User: What surface of the target does this binder cover? The target is a ferredoxin from Alphaproteobacteria, and the design is a 71-residue minibinder.

Target sequence: MSIKEMISEHPQVGADYNEQLAETVKHAMYCAAICNSCVDACNAESGDMSECIRKCSDCSDICQAVSTVAARRTHGNTVVIKSLLEACIIACKVCAEECAKHDNAHCRRCEKMCRECMEDCVKALEGMVEKANA

Starting design: DEAEFGRRSAEFLKALVRAWARIPDFSLANVRRVAREMGVSEENARRYLRRMLRLGTGFNELISEFLRLLN

Co-folded model of the target and the binder:
């Protein structure tokens, strides 16, 4: 089952379903789950992980919102989607930079996922900039 | 030429965002390096970023930060 196939069948989208944005929905789902797991793993560590917990919690919530809201394309929905993508880019960068400060395996994995999700959100938003600029 | 100005504005913003994404603690020095590599004066950097902000591209918080660094 593919989220991009589902969105491509939306009656208002058709051929212009924005494949990059559909891939971003998928990767934001994974990022939300990984950040959430990282929060829990940080709670199990003996050291002070309070900033990592806080930043991974924010990133998880924002990525979850991207995965649900950006899947909805009725009447374009571009203003809300663009705002969420930028929030997700910033949250993912802040989270990745915090995770990079820690040697834990779960922090390394979370950092990698956040950087990948951030890149996907940037590409999706750049594509929307190019269409607006044209 | 509005079309050329628009293309250069979008390319400059794209370059800044991608540099920002790769570089921790992104600073004025980083903005200046991107501008220099693209042959963009600081005055034109501000003009490009203000255009992209007016366009409503969705990079609004990042553009505001880049403008803050240049001021």
């Amino acid at each position: 089952m593919s989220i991009k196939e589902m969105i491509s069948e939306h009656p208002q989208v058709g051929a212009d379903y924005n494949e990059q944005l559909a891939e971003t929905v998928k990767h934001a789902m994974y990022c939300a789950a990984i950040c959430n797991s990282c929060v829990d793993a940080c709670n199990a560590e003996s050291g002070d992980m309070s900033e990592c917990i806080r930043k991974c919690s924010d990133c998880s919530d924002i990525c979850q919102a991207v995965s649900t809201v950006a899947a909805r394309r009725t009447h374009g929905n571009t203003v809300v989607i663009k705002s969420l993508l930028e929030a997700c880019i910033i949250a993912c960068k802040v989270c990745a930079e915090e995770c990079a400060k820690h040697d834990n395996a779960h922090c390394r994995r979370c950092e990698k996922m956040c950087r990948e999700c951030m890149e996907d959100c940037v590409k999706a938003l750049e594509g929307m900039v190019e269409k607006a600029n044209a | 030429d509005e079309a050329e100005f628009g293309r250069r504005s979008a390319e400059f913003l794209k370059a800044l965002v991608r540099a920002w994404a790769r570089i921790p603690d992104f600073s004025l020095a980083n903005v200046r390096r991107v501008a220099r590599e693209m042959g963009v004066s600081e005055e034109n950097a501000r003009r490009y970023l203000r255009r992209m902000l007016r366009l409503g591209t969705g990079f609004n918080e990042l553009i505001s930060e880049f403008l803050r660094l240049l001021n």

Expert: It covers a helical surface where the target's nonpolar Ile89, Ile90, Met118, Val122, Leu125 and Val129 lie among charged residues, including Lys82, Glu86, Lys93, Glu126 and Glu130. The binder meets it with helices 1, 3 and 4 and neighboring loops. All structures and outcomes here are computed rather than measured, so real binding may differ. Each round tests a substitution against the parent, the best design so far.

User: What does Phe59→Thr do, in the binder's loop before helix 4?

Expert: Predicted binding is greatly reduced. Phe59 rests against the target's Leu125, Glu126 and Val129, whereas the threonine variant cannot be placed reliably. A small polar side chain probably cannot cover this largely nonpolar patch.

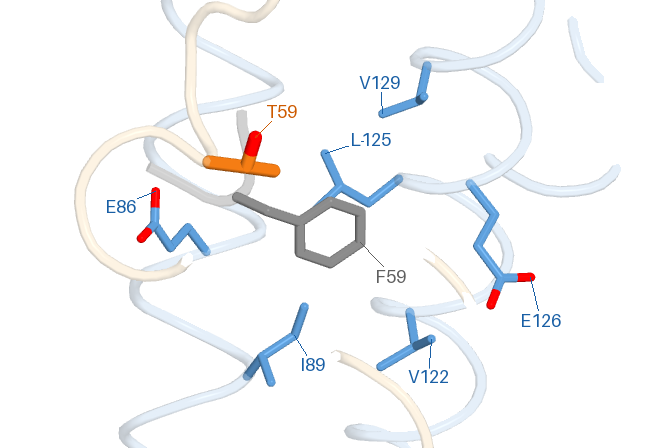
Phe59→Thr, with the old side chain in gray, the new one in orange, and target residues including Leu125, Glu126 and Val129 in blue. The close-ups each come from a single predicted structure, whose polar contacts are dashed; the text goes by what most predictions agree on, which may be fewer bonds.

User: And Phe59→Tyr?

Expert: It is disfavored by the calculation. Of those three target partners, tyrosine keeps only Leu125. The added hydroxyl may shift the ring, since burying a polar group without a partner is costly.

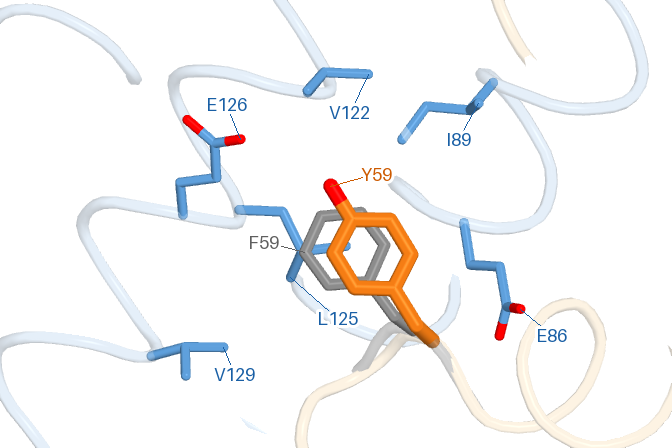
Phe59→Tyr beside target Leu125, Glu126 and Val129.

User: What about Phe26→Tyr, in the loop after helix 1?

Expert: The predicted effect is strongly negative. Phe26 only grazes the target's Lys93, and the variant has no dependable bound arrangement. That faint contact does not explain so large an effect.

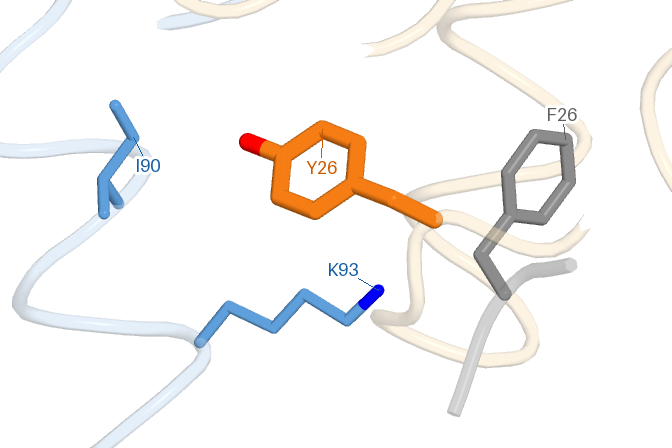
Phe26→Tyr laid onto the earlier design's pose, with target Ile90 and Lys93.

User: How does Leu55→Trp fare in helix 3?

Expert: Predicted binding is essentially unchanged, so the parent keeps leucine. Leu55 lies against the target's Asn133, while tryptophan finds no consistent partner. This suggests that the contact contributes little.

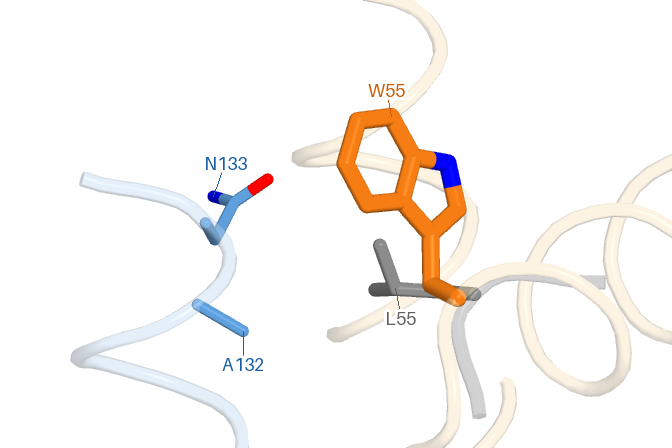
Leu55→Trp with target Ala132 and Asn133.

User: What happens with Gly58→Trp, in the loop before helix 4?

Expert: It is predicted to destabilize the complex severely. Gly58 brushes the target's Lys82, Glu86 and Leu125, and with tryptophan the binder's placement becomes uncertain. There may be no room for a side chain here.

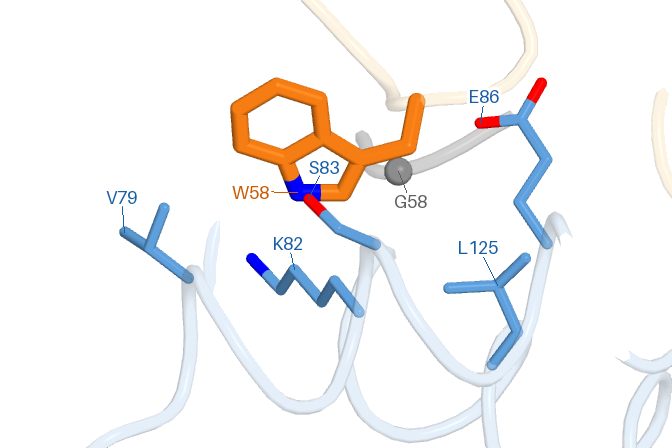
Gly58→Trp among target Lys82, Glu86 and Leu125.

User: And Lys14→Arg, in helix 1?

Expert: The calculation strongly disfavors it. Lys14 lies along the target's Glu126 and forms a salt bridge with Glu130, but the arginine variant yields no convincing complex. Both are positive, so the shape of arginine's broad tip may matter, though the contacts do not settle this.

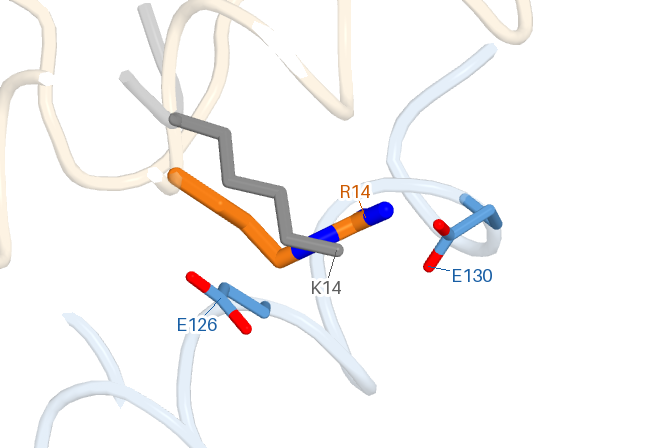
Lys14→Arg with target Glu126 and Glu130.

User: What does Arg18→Trp do, one turn along that helix?

Expert: Predicted binding is sharply reduced. Arg18 makes a salt bridge with the target's Glu126, and no reliable docking emerges with tryptophan. A bulky neutral ring is probably a poor replacement for a flexible positive charge facing an acidic surface.

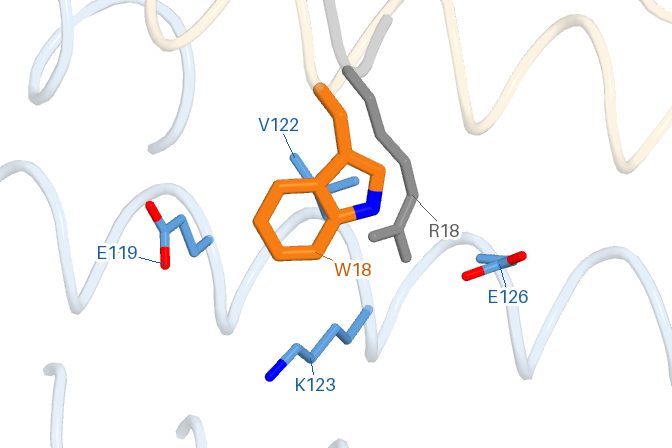
Arg18→Trp near target Glu119, Val122 and Glu126.

User: What about Gly58→Ala?

Expert: It has a large negative predicted effect. Glycine's light contacts with the target's Lys82, Glu86 and Leu125 again give way to an unresolved binding mode. Since even a methyl group is disfavored, the loop may need either a very close approach or backbone angles that only glycine adopts easily.

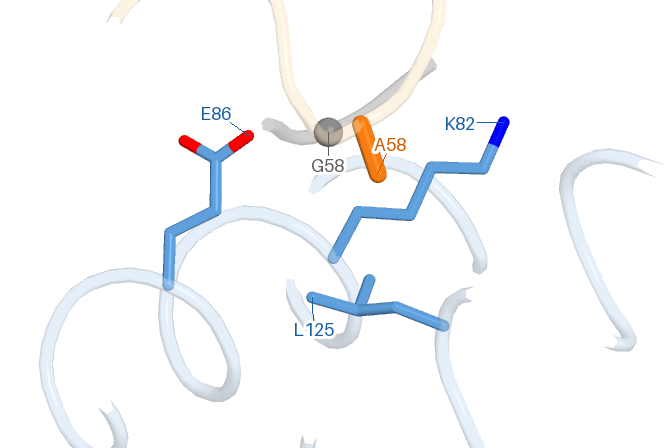
Gly58→Ala with target Lys82, Glu86 and Leu125.

User: How does Glu61→Tyr fare, near the start of helix 4?

Expert: Predicted binding is improved, and this variant becomes the parent. Glu61 leans on the target's Glu86 and makes a backbone hydrogen bond to it. Tyrosine preserves that bond and settles against the target's Ile90 instead. The gain plausibly comes from removing a negative charge beside another while covering nonpolar surface.

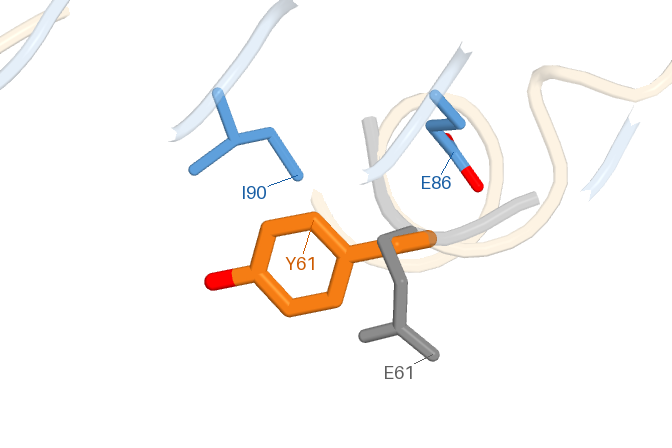
Glu61→Tyr with target Glu86 and Ile90.

User: On that parent, what does Phe59→Ala do?

Expert: It is predicted to destabilize the complex greatly. The ring's packing with the target's Leu125, Glu126 and Val129 shrinks to glancing contacts with Glu86 and Leu125. The binder's Gly56 also loses its backbone hydrogen bond to the target's Lys82, suggesting that a large side chain at position 59 helps seat the loop.

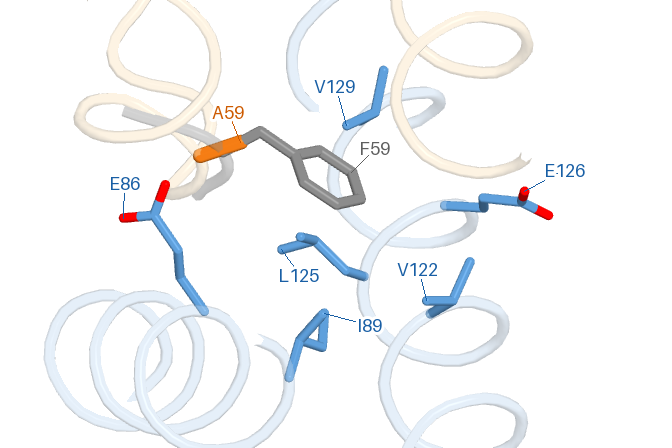
Phe59→Ala near target Glu86, Leu125, Glu126 and Val129.

User: And Ala21→Met, in helix 1?

Expert: The calculation favors it, so Met21 joins Tyr61 in the parent. Alanine reaches only the target's Met118, while methionine extends across Met118, Glu119 and Val122, probably filling space that was left open. Elsewhere, binder Arg18 gains a salt bridge with target Glu119, and binder Leu55 comes against target Ala132.

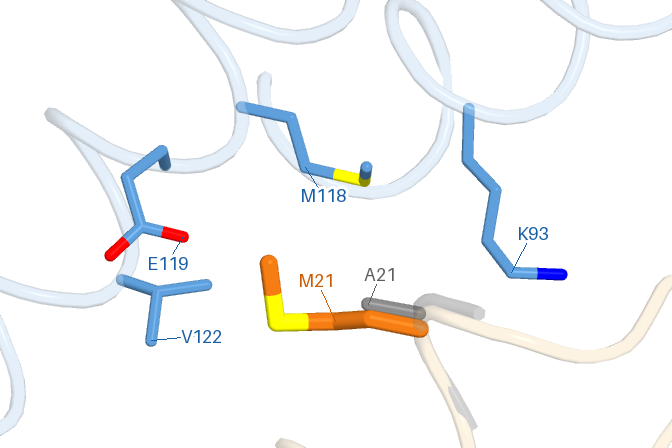
Ala21→Met with target Met118, Glu119 and Val122.

User: What comes of Leu62→Ile, in helix 4?

Expert: The predicted effect is about neutral, and leucine stays. Both residues make a backbone hydrogen bond to the target's Glu86. Isoleucine adds packing against that glutamate, and the binder's Arg18 and Phe59 pick up the target's Val122. Extra contacts do not necessarily improve predicted binding.

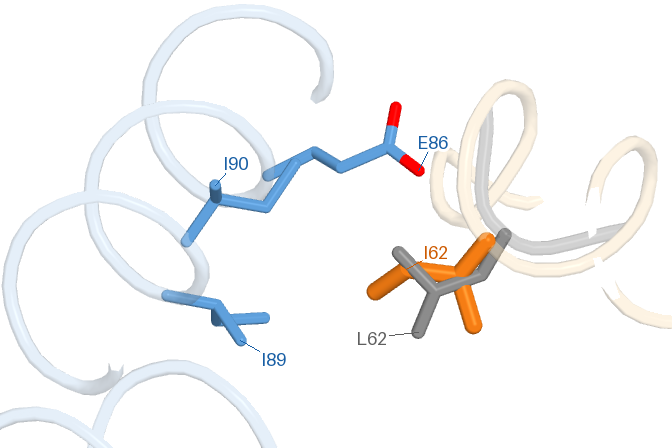
Leu62→Ile beside target Glu86, Ile89 and Ile90.

User: What about Phe59→Met?

Expert: Predicted binding is reduced. Methionine holds the target's Leu125 but gives up Glu126 and Val129. The parent's hydrogen bonds from Arg51 and the Gly6 backbone to target Asn133 disappear, as does its Arg18 salt bridge with target Glu119. Nonpolar character alone seems insufficient without the ring's shape.

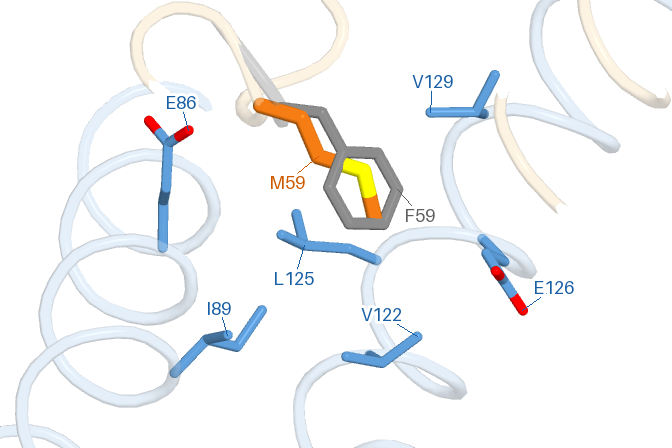
Phe59→Met with target Leu125, Glu126 and Val129.

User: How does Leu62→Glu fare?

Expert: It is heavily disfavored by the calculation. Where leucine makes a backbone hydrogen bond to the target's Glu86, glutamate brings a like charge close, which probably causes repulsion. Binder Leu55 also parts from target Ala132.

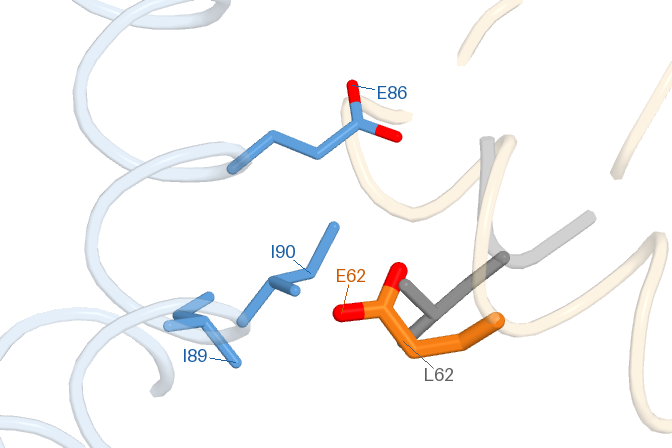
Leu62→Glu near target Glu86, Ile89 and Ile90.

User: And Phe59→Trp?

Expert: The predicted effect is negative. Tryptophan keeps the target's Leu125 but trades Glu126 and Val129 for Ile89 and Val122. Binder Arg18 loses its salt bridge with target Glu119, and binder Leu55 leaves target Ala132. The larger ring may fit only by nudging the binder out of position.

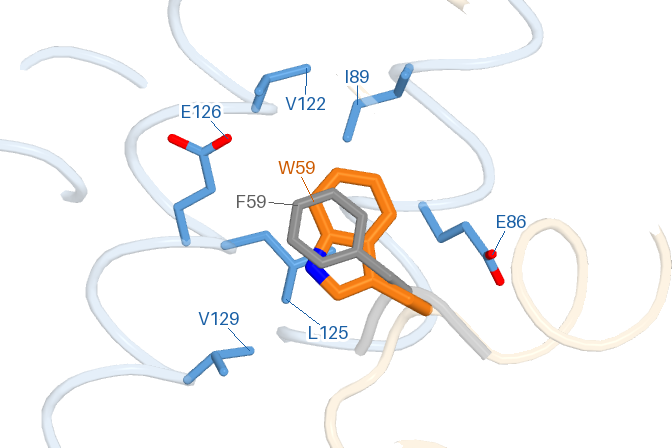
Phe59→Trp among target Ile89, Val122 and Leu125.

User: What does Met52→Arg do in helix 3?

Expert: It is predicted to destabilize the complex. Either side chain only skims the target's Val129 and Asn133, so the cause looks indirect. The binder's Gly6 and Arg51 lose their hydrogen bonds to target Asn133, and its Leu55 loses target Ala132. The new charge may disturb how the binder receives this end of the target helix.

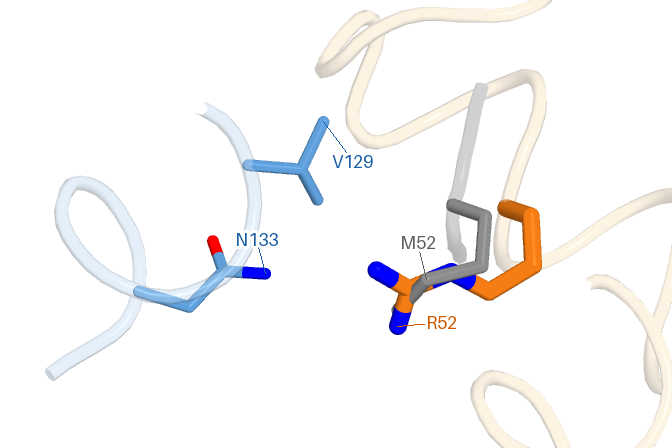
Met52→Arg with target Val129 and Asn133.

User: What about Leu62→Lys?

Expert: Predicted binding is greatly reduced. The backbone hydrogen bond to the target's Glu86 survives, but lysine forms no salt bridge, and binder Leu55 loses target Ala132. Repulsion therefore cannot be the whole story at position 62. With both charges disfavored and isoleucine tolerated, the site probably needs a nonpolar side chain, perhaps partly for the binder's own packing.

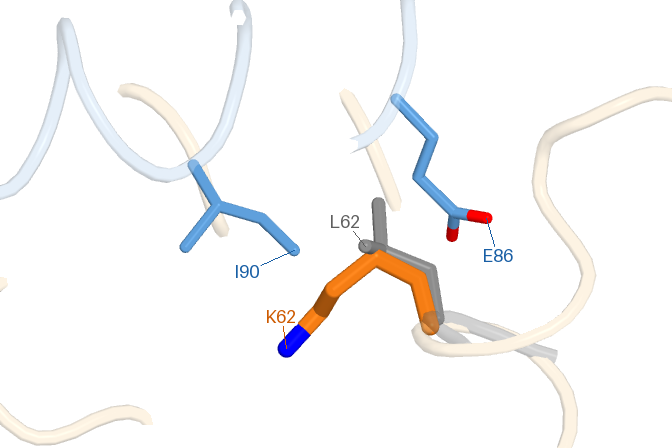
Leu62→Lys beside target Glu86 and Ile90.

User: How does Phe59→Tyr fare with Met21 and Tyr61 in place?

Expert: The calculation disfavors it, as in the earlier round. Tyrosine keeps the target's Leu125 and reaches Ile89, but loses Glu126 and Val129, while binder Leu55 separates from target Ala132. The hydroxyl appears to suit this patch poorly in either parent.

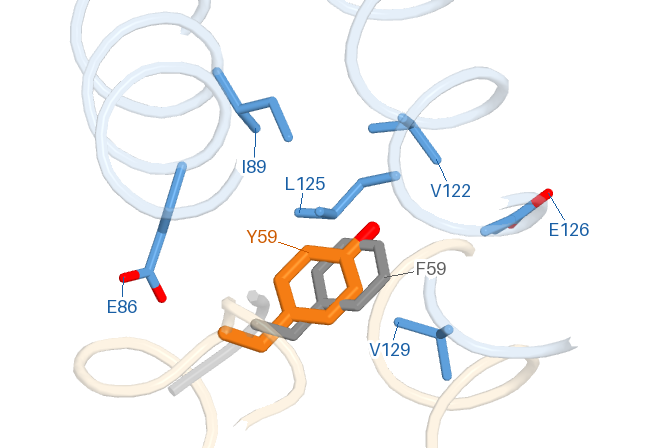
Phe59→Tyr with target Ile89, Leu125, Glu126 and Val129.

User: Which design is best overall, and what does this target want from a binder?

Expert: The best carries Ala21→Met and Glu61→Tyr. Its predicted binding is greatly improved over the start, and its interface is modelled with confidence, although binder Glu11 sits near the like charge of target Glu130.

Final design: DEAEFGRRSAEFLKALVRAWMRIPDFSLANVRRVAREMGVSEENARRYLRRMLRLGTGFNYLISEFLRLLN

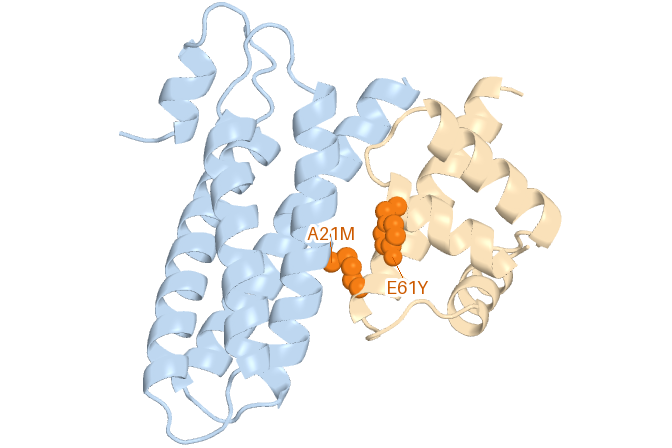
The final complex, with the target in pale blue, the binder in pale orange, and the changed side chains Met21 and Tyr61 as orange spheres.

The predictions favor well-fitted side chains over the target's nonpolar surface. Binder Phe59 covers target Leu125 and Val129 and outperforms every replacement tried. Binder Trp20, never varied, lies over target Ile89, Ile90 and Lys93. A long nonpolar methionine at binder position 21 spans target Met118 and Val122, and an uncharged aromatic tyrosine at 61 reaches target Ile90.

Around these, the predictions favor positive charges facing glutamates: binder Lys14 with target Glu130, and binder Arg18 with target Glu119 and Glu126. The binder's backbone also hydrogen bonds to the target, from Ile23 to Lys93, from Gly56 to Lys82, and from positions 60 to 62 to Glu86.

Finally, they favor keeping the binder's Phe26, Met52 and Gly58 despite their faint contacts, and avoiding arginine at 14, tryptophan at 18, and either charge at 62, where leucine or isoleucine is preferred.